# Mutating a minibinder against a DUF4351 domain-containing protein

The target was a DUF4351 domain-containing protein from Eubacteriales.

Target sequence: MQSPIYQEWVKEERAEAEEKGRVEGRVETKQEDICKFLARRFGIDSAETQEKVQQLTNLEILDNVLTELFVANSLEEAQHVIKEGLNKYLQ

Starting binder sequence: QQQQQQQQQSSLSKQQQQQQQKQAIKALRKRLNKMFSKIMKLYKSGEISDSQLEMLMEALIKLAQLMLKAIKKQSSSSSKKASKKKSSQ

Co-folded model of the target and the binder:
């Protein structure tokens, strides 16, 4: 016996899963693009740096990190930008 | 009487300038991220070359630096660095 309440719950769960998948895809794309930017501009393509960027799963923080990387003038400044992004995410 | 109103307006103007700066930085961030994503999309699809990617990214970086400096200059024109500026006029 299926009730209208059960059908509403299934519909809500499906919509939430679709939204989560869209956000996760945008996060993964942004992470990959940031890593490519780091490699091309600063020569940074270490697995350690890639893993740090992959820990940033919030789109707003990723957008912040990217714009701060645009104004970074050295490899050390770029790594500091990533570290600050992780501090905001973990705290 | 009128001095109290002028002090309140001065305080509001400071808060409005800080809010306008935050909104401008937020808008700039959104624009830069959209431009970056479009450039990366074009590159991944093969519609632009490595050389074109480099040119577009350099232009994007310069735009970000110029606009961020302009936003900060509007908010902190009375900084110490302004007093070190030599007049060439």
């Amino acid at each position: 016996m299926q009730s209208p309440i059960y059908q509403e719950w299934v519909k809500e769960e499906r919509a939430e899963a679709e939204e989560k998948g869209r956000v996760e895809g945008r996060v993964e794309t942004k992470q990959e693009d940031i890593c490519k930017f780091l490699a091309r501009r600063f020569g940074i393509d270490s697995a350690e740096t890639q893993e740090k960027v992959q820990q940033l799963t919030n789109l707003e923080i990723l957008d912040n990190v990217l714009t701060e990387l645009f104004v970074a003038n050295s490899l050390e400044e770029a790594q500091h930008v990533i570290k600050e992004g992780l501090n905001k995410y973990l705290q | 009487q009128q001095q109290q109103q002028q002090q309140q307006q001065s305080s509001l103007s400071k808060q409005q300038q800080q809010q306008q700066q935050k909104q401008a930085i937020k808008a700039l961030r959104k624009r830069l991220n959209k431009m970056f994503s479009k450039i990366m999309k074009l590159y991944k699809s093969g519609e632009i070359s490595d050389s074109q990617l480099e040119m577009l990214m350099e232009a994007l970086i310069k735009l970000a630096q110029l606009m961020l400096k302009a936003i900060k200059k509007q908010s902190s024109s009375s900084s110490k660095k302004a007093s070190k500026k030599k007049s060439s006029q």

Every structure and outcome described here came from computation rather than experiment.

## Step 1: Y43S

The binder with Y43S ranked about level with the starting design, which stayed the best design so far. Y43, on the binder's first helix, had only grazed target R40, and the smaller serine made no lasting contact with the target. Since a whole aromatic ring could go without a clear penalty, that glancing contact probably contributed little.

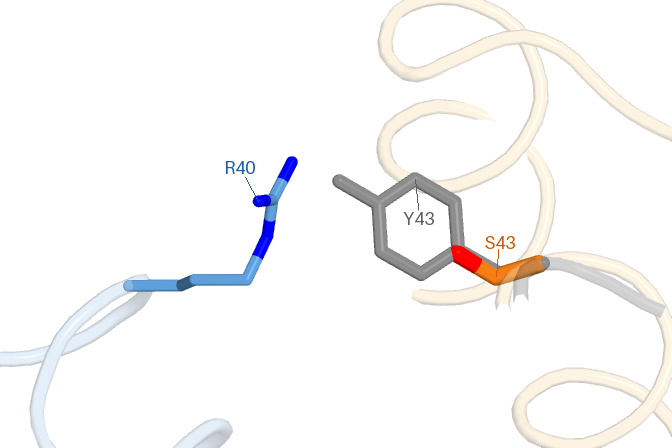
Y43S beside target R40, with the old side chain in gray, the new one in orange and the target residue in blue. Each close-up shows one of several predicted models, with close polar atoms joined by dashes; some don't hold up in repeat predictions, and the text doesn't count them.

## Step 2: S37D

S37D was predicted to be helpful and was carried forward into the best design so far. The serine, on the binder's first helix, had only brushed target K30. Aspartate formed a salt bridge with that lysine, and neighboring binder F36 now packed against K30 as well.

The new negative charge also lay close to target D33, a potential source of repulsion. The attraction to K30 and the added packing apparently outweighed it.

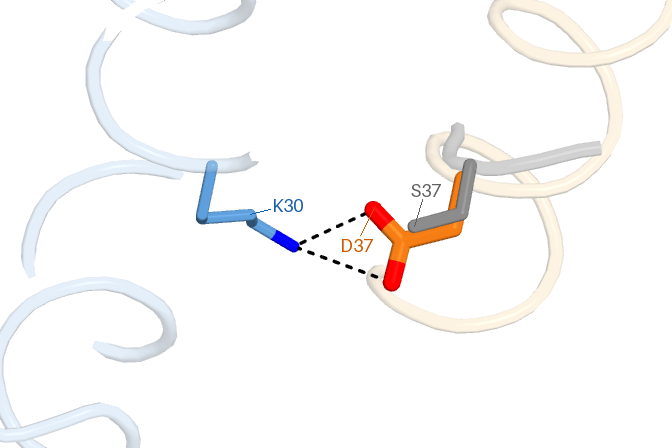
Binder mutation S37D with target K30.

## Step 3: R29T+M57L

R29T+M57L ranked far lower than the best design so far and was discarded. R29, on the binder's first helix, had lain against target D63, N64 and T67 and hydrogen-bonded to N64. M57, on the second helix, had no persistent target contact in that model, although it had touched target F37 in the starting design.

The variant could not be placed on the target with confidence, so its new contacts were unknown. Threonine lacks arginine's reach and charge, while leucine is branched and less adaptable than methionine. This step could not tell which difference mattered.

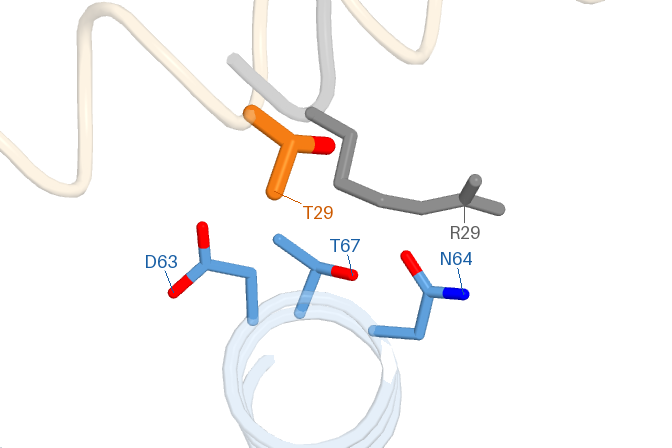
R29T near target D63, N64 and T67, with the variant overlaid on the earlier design's pose.

## Step 4: D37W+Q65L

The pair D37W+Q65L was computed to be strongly unfavorable, and neither mutation was kept. Binder D37 had supplied the salt bridge to target K30. Q65, on the binder's second helix, had hydrogen-bonded to the backbone of target F70 and rested against V71.

No reliable arrangement of the complex emerged. Tryptophan cannot form a salt bridge and needs much more room than aspartate, and leucine's side chain cannot form hydrogen bonds. Replacing either polar group with a hydrophobic one could have contributed to the drop.

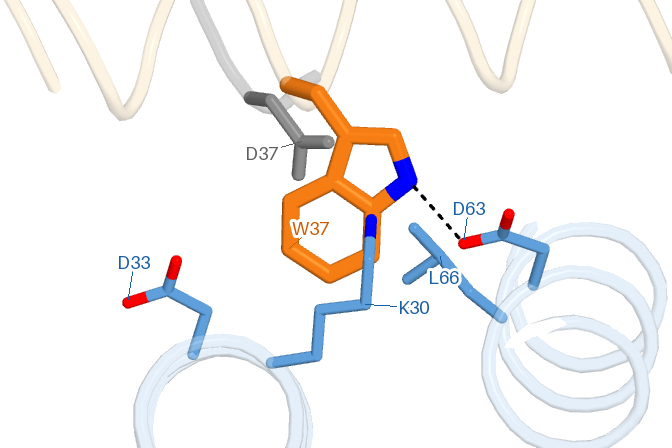
D37W among target K30, D33, D63 and L66.

## Step 5: N33R+D50E

With N33R+D50E, the binder ranked far lower, leaving the best design so far unchanged. N33, on the binder's first helix, had hydrogen-bonded to target K30 and to the backbone of D63, while also packing against D63. Binder D50, on the second helix, had made only marginal contact with target R40.

The variant's position on the target was uncertain. Arginine was the likelier culprit, since it put a long, positive side chain where a compact, neutral amide had met a lysine. However, D50E was not tested alone and could not be cleared.

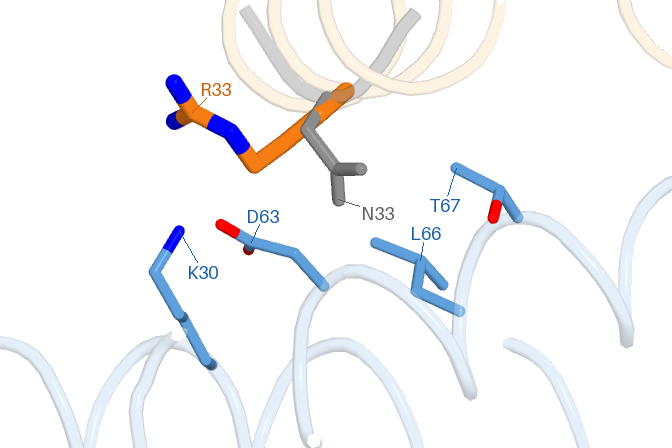
N33R with target K30, D63, L66 and T67.

## Step 6: N33Y+I61E

N33Y+I61E was predicted to be very harmful and was dropped. Tyrosine replaced the binder asparagine that had linked target K30 and D63. On the binder's second helix, glutamate replaced an isoleucine nestled against target F37, R41 and F70.

The calculation gave no trustworthy pose for this variant. A tyrosine ring may have been too bulky for the asparagine's hydrogen-bonding geometry. Glutamate might in principle pair with target R41, but placing a charge against two phenylalanines is usually costly. Either mutation, or both, could have explained the result.

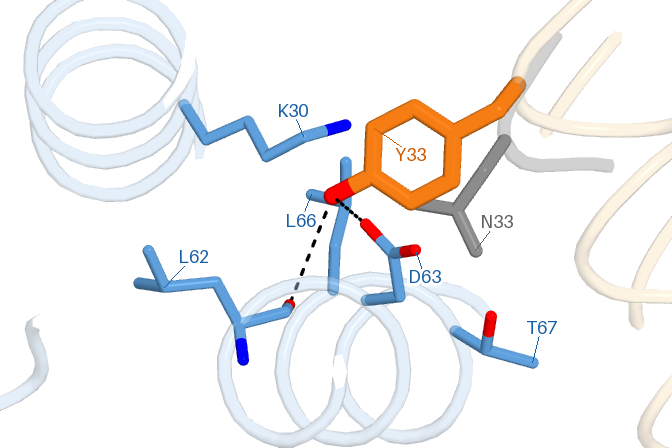
N33Y surrounded by target K30, L62, D63, L66 and T67.

## Step 7: F36L

On its own, F36L ranked far lower than the best design so far and was not retained. F36, on the binder's first helix, had packed against the hydrophobic target residues F37, L66 and F70, as well as K30 and D33. With leucine there, the model no longer settled on a convincing complex.

Leucine is also hydrophobic, so that property alone was evidently insufficient. The broad, flat phenyl ring probably filled the space between these helical target residues in a way that a smaller, branched side chain could not.

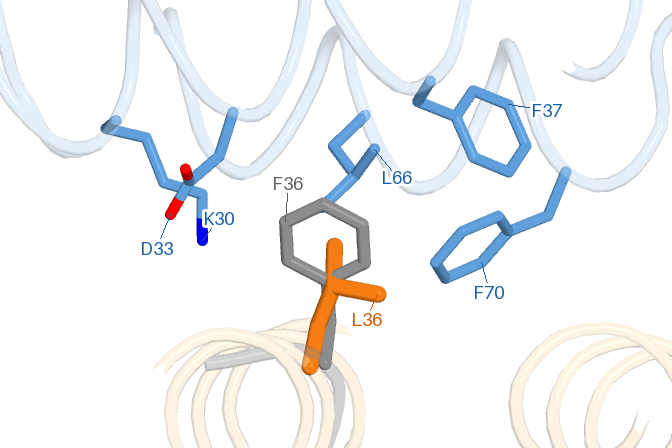
F36L with target K30, D33, F37, L66 and F70, the variant superimposed on the earlier design's pose.

## Step 8: R29T+Q65K

R29T+Q65K was computed to be favorable, and both mutations joined S37D in the best design so far. Binder T29 still packed against target D63 and T67 but gave up the arginine's contact and hydrogen bond with N64. Binder K65 stayed against target V71 and traded the hydrogen bond to the F70 backbone for one to N73, in a target loop. Its positive charge came close to target R41.

Nearby, binder N33 gained a hydrogen bond to target T67, binder D37 added packing against K30, and binder L32 lost its contact with T67. The new hydrogen bonds may have outweighed the losses, but neither mutation could be credited alone. Because R29T was tolerated here, suspicion for step 3 shifted toward M57L or that particular pairing.

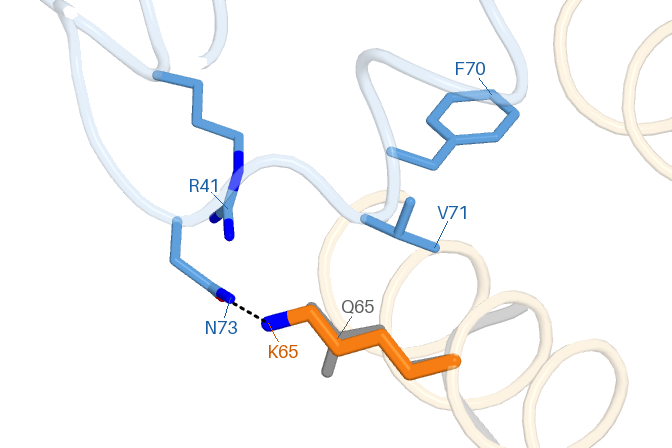
Q65K with target R41, F70, V71 and N73.

## Step 9: I25K+E54D

I25K+E54D was predicted to be harmless but brought no clear gain, so it was not adopted. Position 25, on the binder's first helix, made no sustained target contact as either isoleucine or lysine. On the second helix, binder E54 had formed a salt bridge with target R40, and the shorter aspartate preserved it.

Binder M40 picked up packing against target K36, while binder D37 lost its packing against K30. With the charge pair intact, these small shifts seemed to make little net difference.

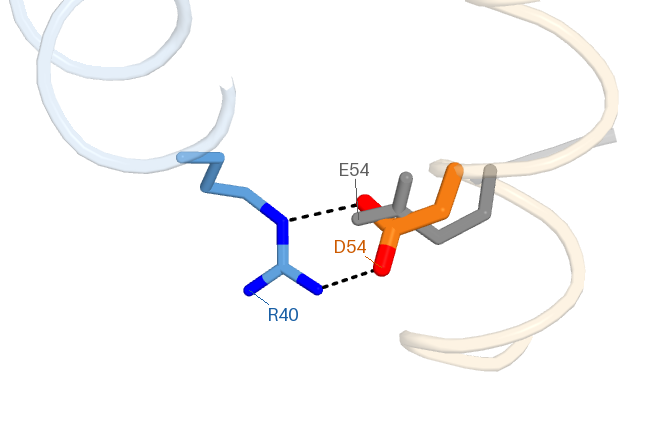
Binder mutation E54D next to target R40.

## Step 10: E54D+L66A

The ranking was essentially unchanged by E54D+L66A, and the best design so far stood. Binder D54 again kept the salt bridge to target R40, with the same shifts at binder M40 and D37. Position 66, on the binder's second helix, did not consistently touch the target as leucine or alanine.

Together with step 9, this suggested that target R40 could accommodate either length of acidic side chain.

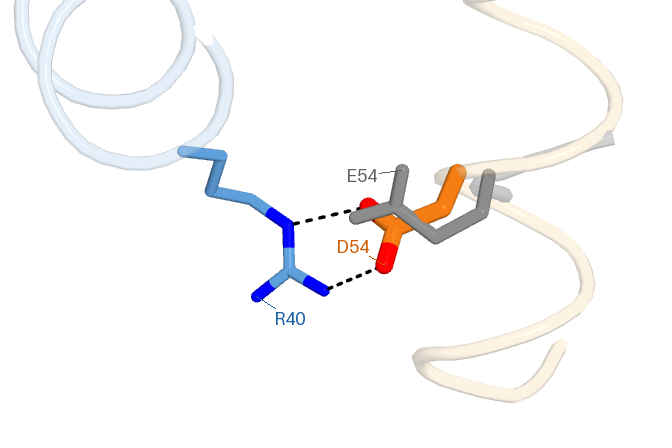
E54D and target R40 in the E54D+L66A variant.

## Step 11: K22Q

K22Q proved very harmful in the prediction and was rejected. Neither the lysine nor the glutamine, on the binder's first helix, held a stable contact with the target, yet the binder adopted a different pose. The mutation removed a positive charge, but the contacts did not explain the large drop.

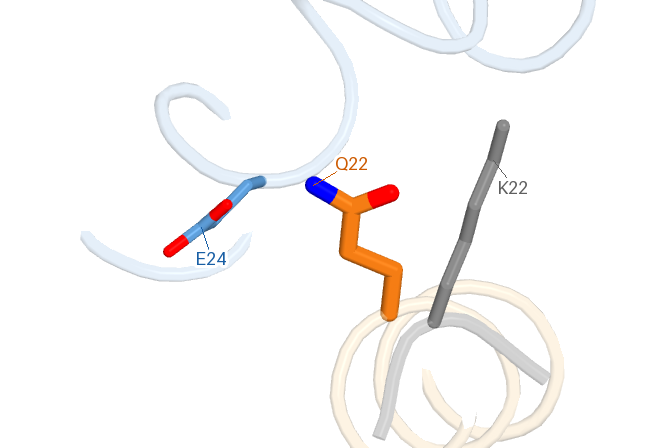
K22Q and target E24, with the earlier binder overlaid on the variant's pose.

## Step 12: S13K

The S13K variant ranked far lower than the best design so far and was set aside. Position 13, early in the binder's first helix, had no regular contact with the target before or after the mutation. The modelled pose changed here too, for reasons the contacts did not reveal. Lying outside the interface did not guarantee that a position was safe to mutate.

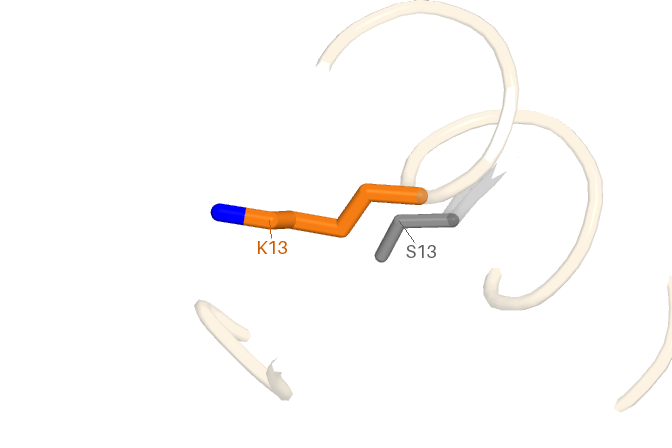
Binder mutation S13K, with the earlier binder overlaid on the variant's pose and no target residue near enough to show.

## Step 13: I61V

I61V was computed to be neutral, so the best design so far kept its isoleucine. Valine, on the binder's second helix, packed against the same target residues: F37, R41 and F70. It is one carbon smaller but similarly branched and hydrophobic, which probably preserved the fit. The glutamate in step 6 had been a much more drastic change in chemistry.

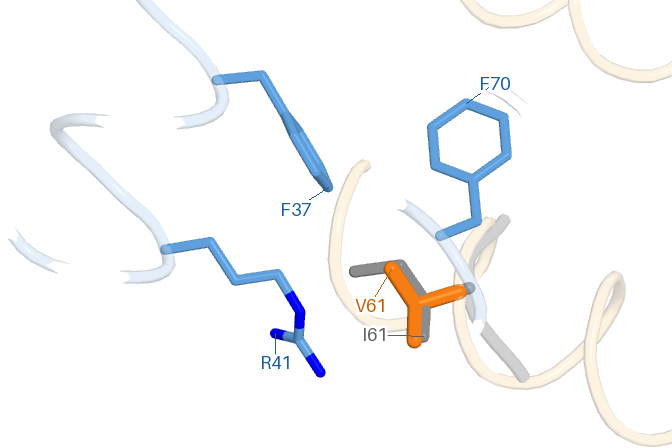
I61V against target F37, R41 and F70.

## Step 14: Q74A

With Q74A, the design ranked neither clearly higher nor lower, and the mutation was left out. This position on the binder's second helix made no enduring target contact with either side chain. Alanine generally suits helices, but any such benefit did not show in the ranking.

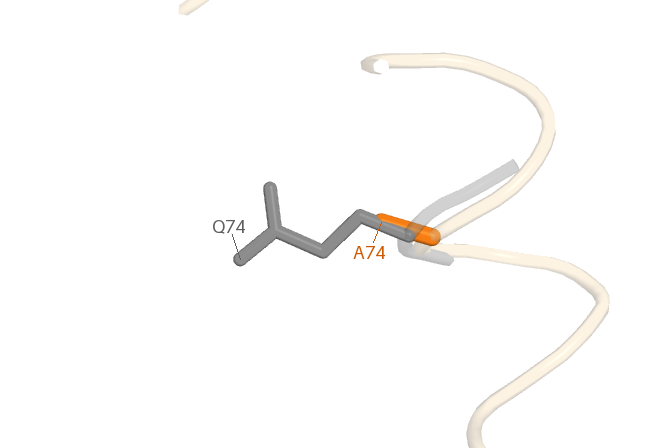
Binder mutation Q74A, with no target residue close enough to appear.

## Step 15: A64L

A64L was computed to be highly unfavorable and went no further. The alanine, on the binder's second helix, had packed against target F70. In the variant, the binder sat differently on the target, and leucine touched target I34 and F37 instead.

Alanine's methyl group probably allowed the helix to lie close to F70, leaving too little room for leucine. Although the larger side chain found hydrophobic partners, it did so in an arrangement predicted to be much poorer.

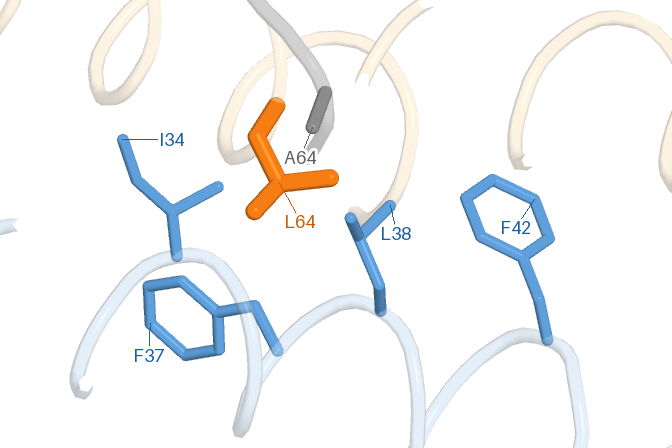
A64L with target I34, F37, L38 and F42, the earlier binder superimposed on the variant's pose.

## Step 16: S78V

The prediction for S78V was that it was harmless, with no advantage over the best design so far, so it was not carried forward. Position 78 lay in a binder loop beyond the second helix. Neither serine nor valine engaged the target steadily, so the added hydrophobic surface apparently had nothing to pack against.

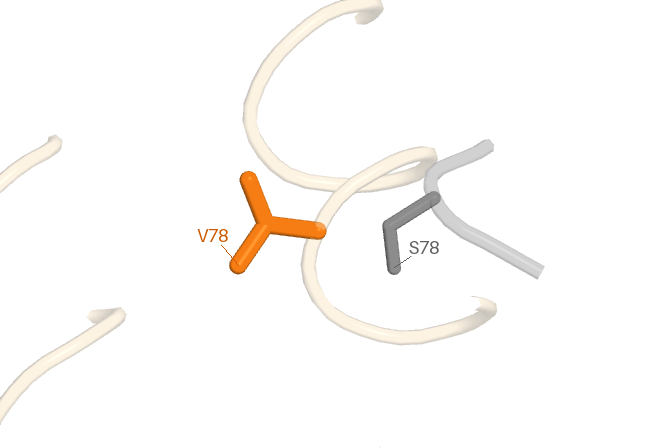
S78V in a binder loop, with no target residue within drawing range.

## Step 17: D37Q

D37Q ranked lower than the best design so far, and the aspartate stayed. Binder D37 had both packed against target K30 and formed a salt bridge with it, whereas glutamine only skimmed the lysine. Binder N33 also lost its hydrogen bond to K30, and binder A64 lost its packing against target F70.

Removing the charge should have eased any repulsion from target D33, but that evidently did not compensate. Serine and glutamine each fared worse than aspartate, as did the variant containing tryptophan, suggesting that the negative charge was what suited this position.

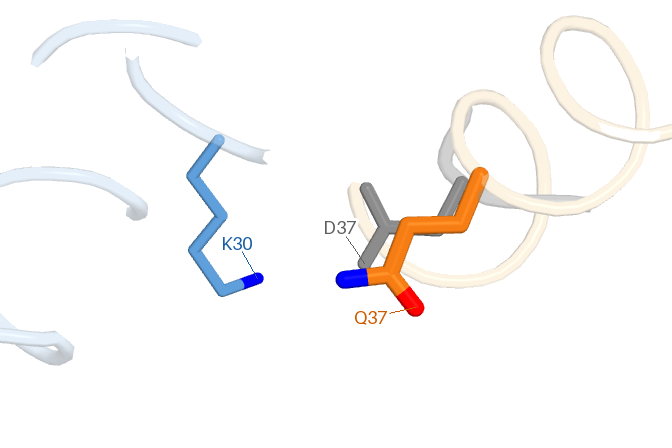
Binder mutation D37Q facing target K30.

## The overall best design

The best design overall was the one from step 8, carrying R29T+S37D+Q65K. It ranked higher than the starting design, and its interface was predicted with confidence.

Final binder sequence: QQQQQQQQQSSLSKQQQQQQQKQAIKALTKRLNKMFDKIMKLYKSGEISDSQLEMLMEALIKLAKLMLKAIKKQSSSSSKKASKKKSSQ

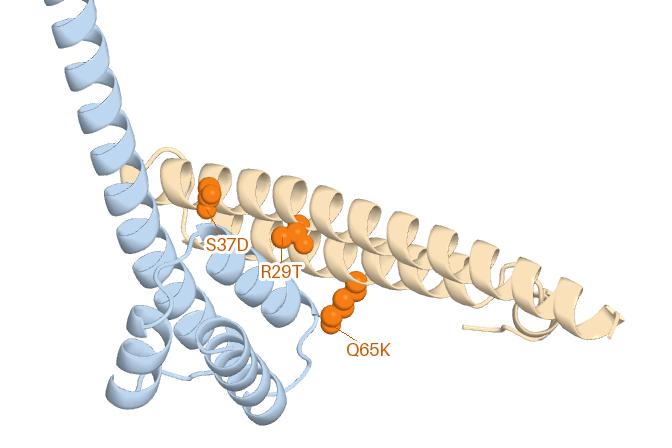
The whole final complex, with the target in pale blue, the binder in pale orange and the side chains that differ from the start as orange spheres.

## What this target wants from a binder

The predictions favored a closely fitted hydrophobic core against target F37, L66 and F70. It called for an aromatic ring at binder position 36, a branched isoleucine or valine at 61, and a small alanine at 64. Binder L32 and L60 also covered target F70, binder M57 met target F37, and binder L68 rested on target V71.

Around that core, the predictions favored polar partners. Aspartate at binder position 37 paired with target K30, and asparagine at 33 hydrogen-bonded to target K30, T67 and the D63 backbone. Either acidic residue at binder position 54 suited target R40. Threonine at 29, against target D63 and T67, and lysine at 65, reaching target N73, were favored as a pair. Salt bridges from binder K44 to target D33 and from binder E58 to target R41 were also modelled, though never tested by mutation.

The clearest things to avoid, according to the predictions, were swapping binder F36 for leucine, enlarging A64 and neutralizing D37. Bulky residues at 33, a charge at 61 and leucine at 57 or 65 were suspect, but appeared only in paired mutations. K22Q and S13K were also predicted to be very harmful despite making no steady target contact, so even mutations away from the interface needed checking.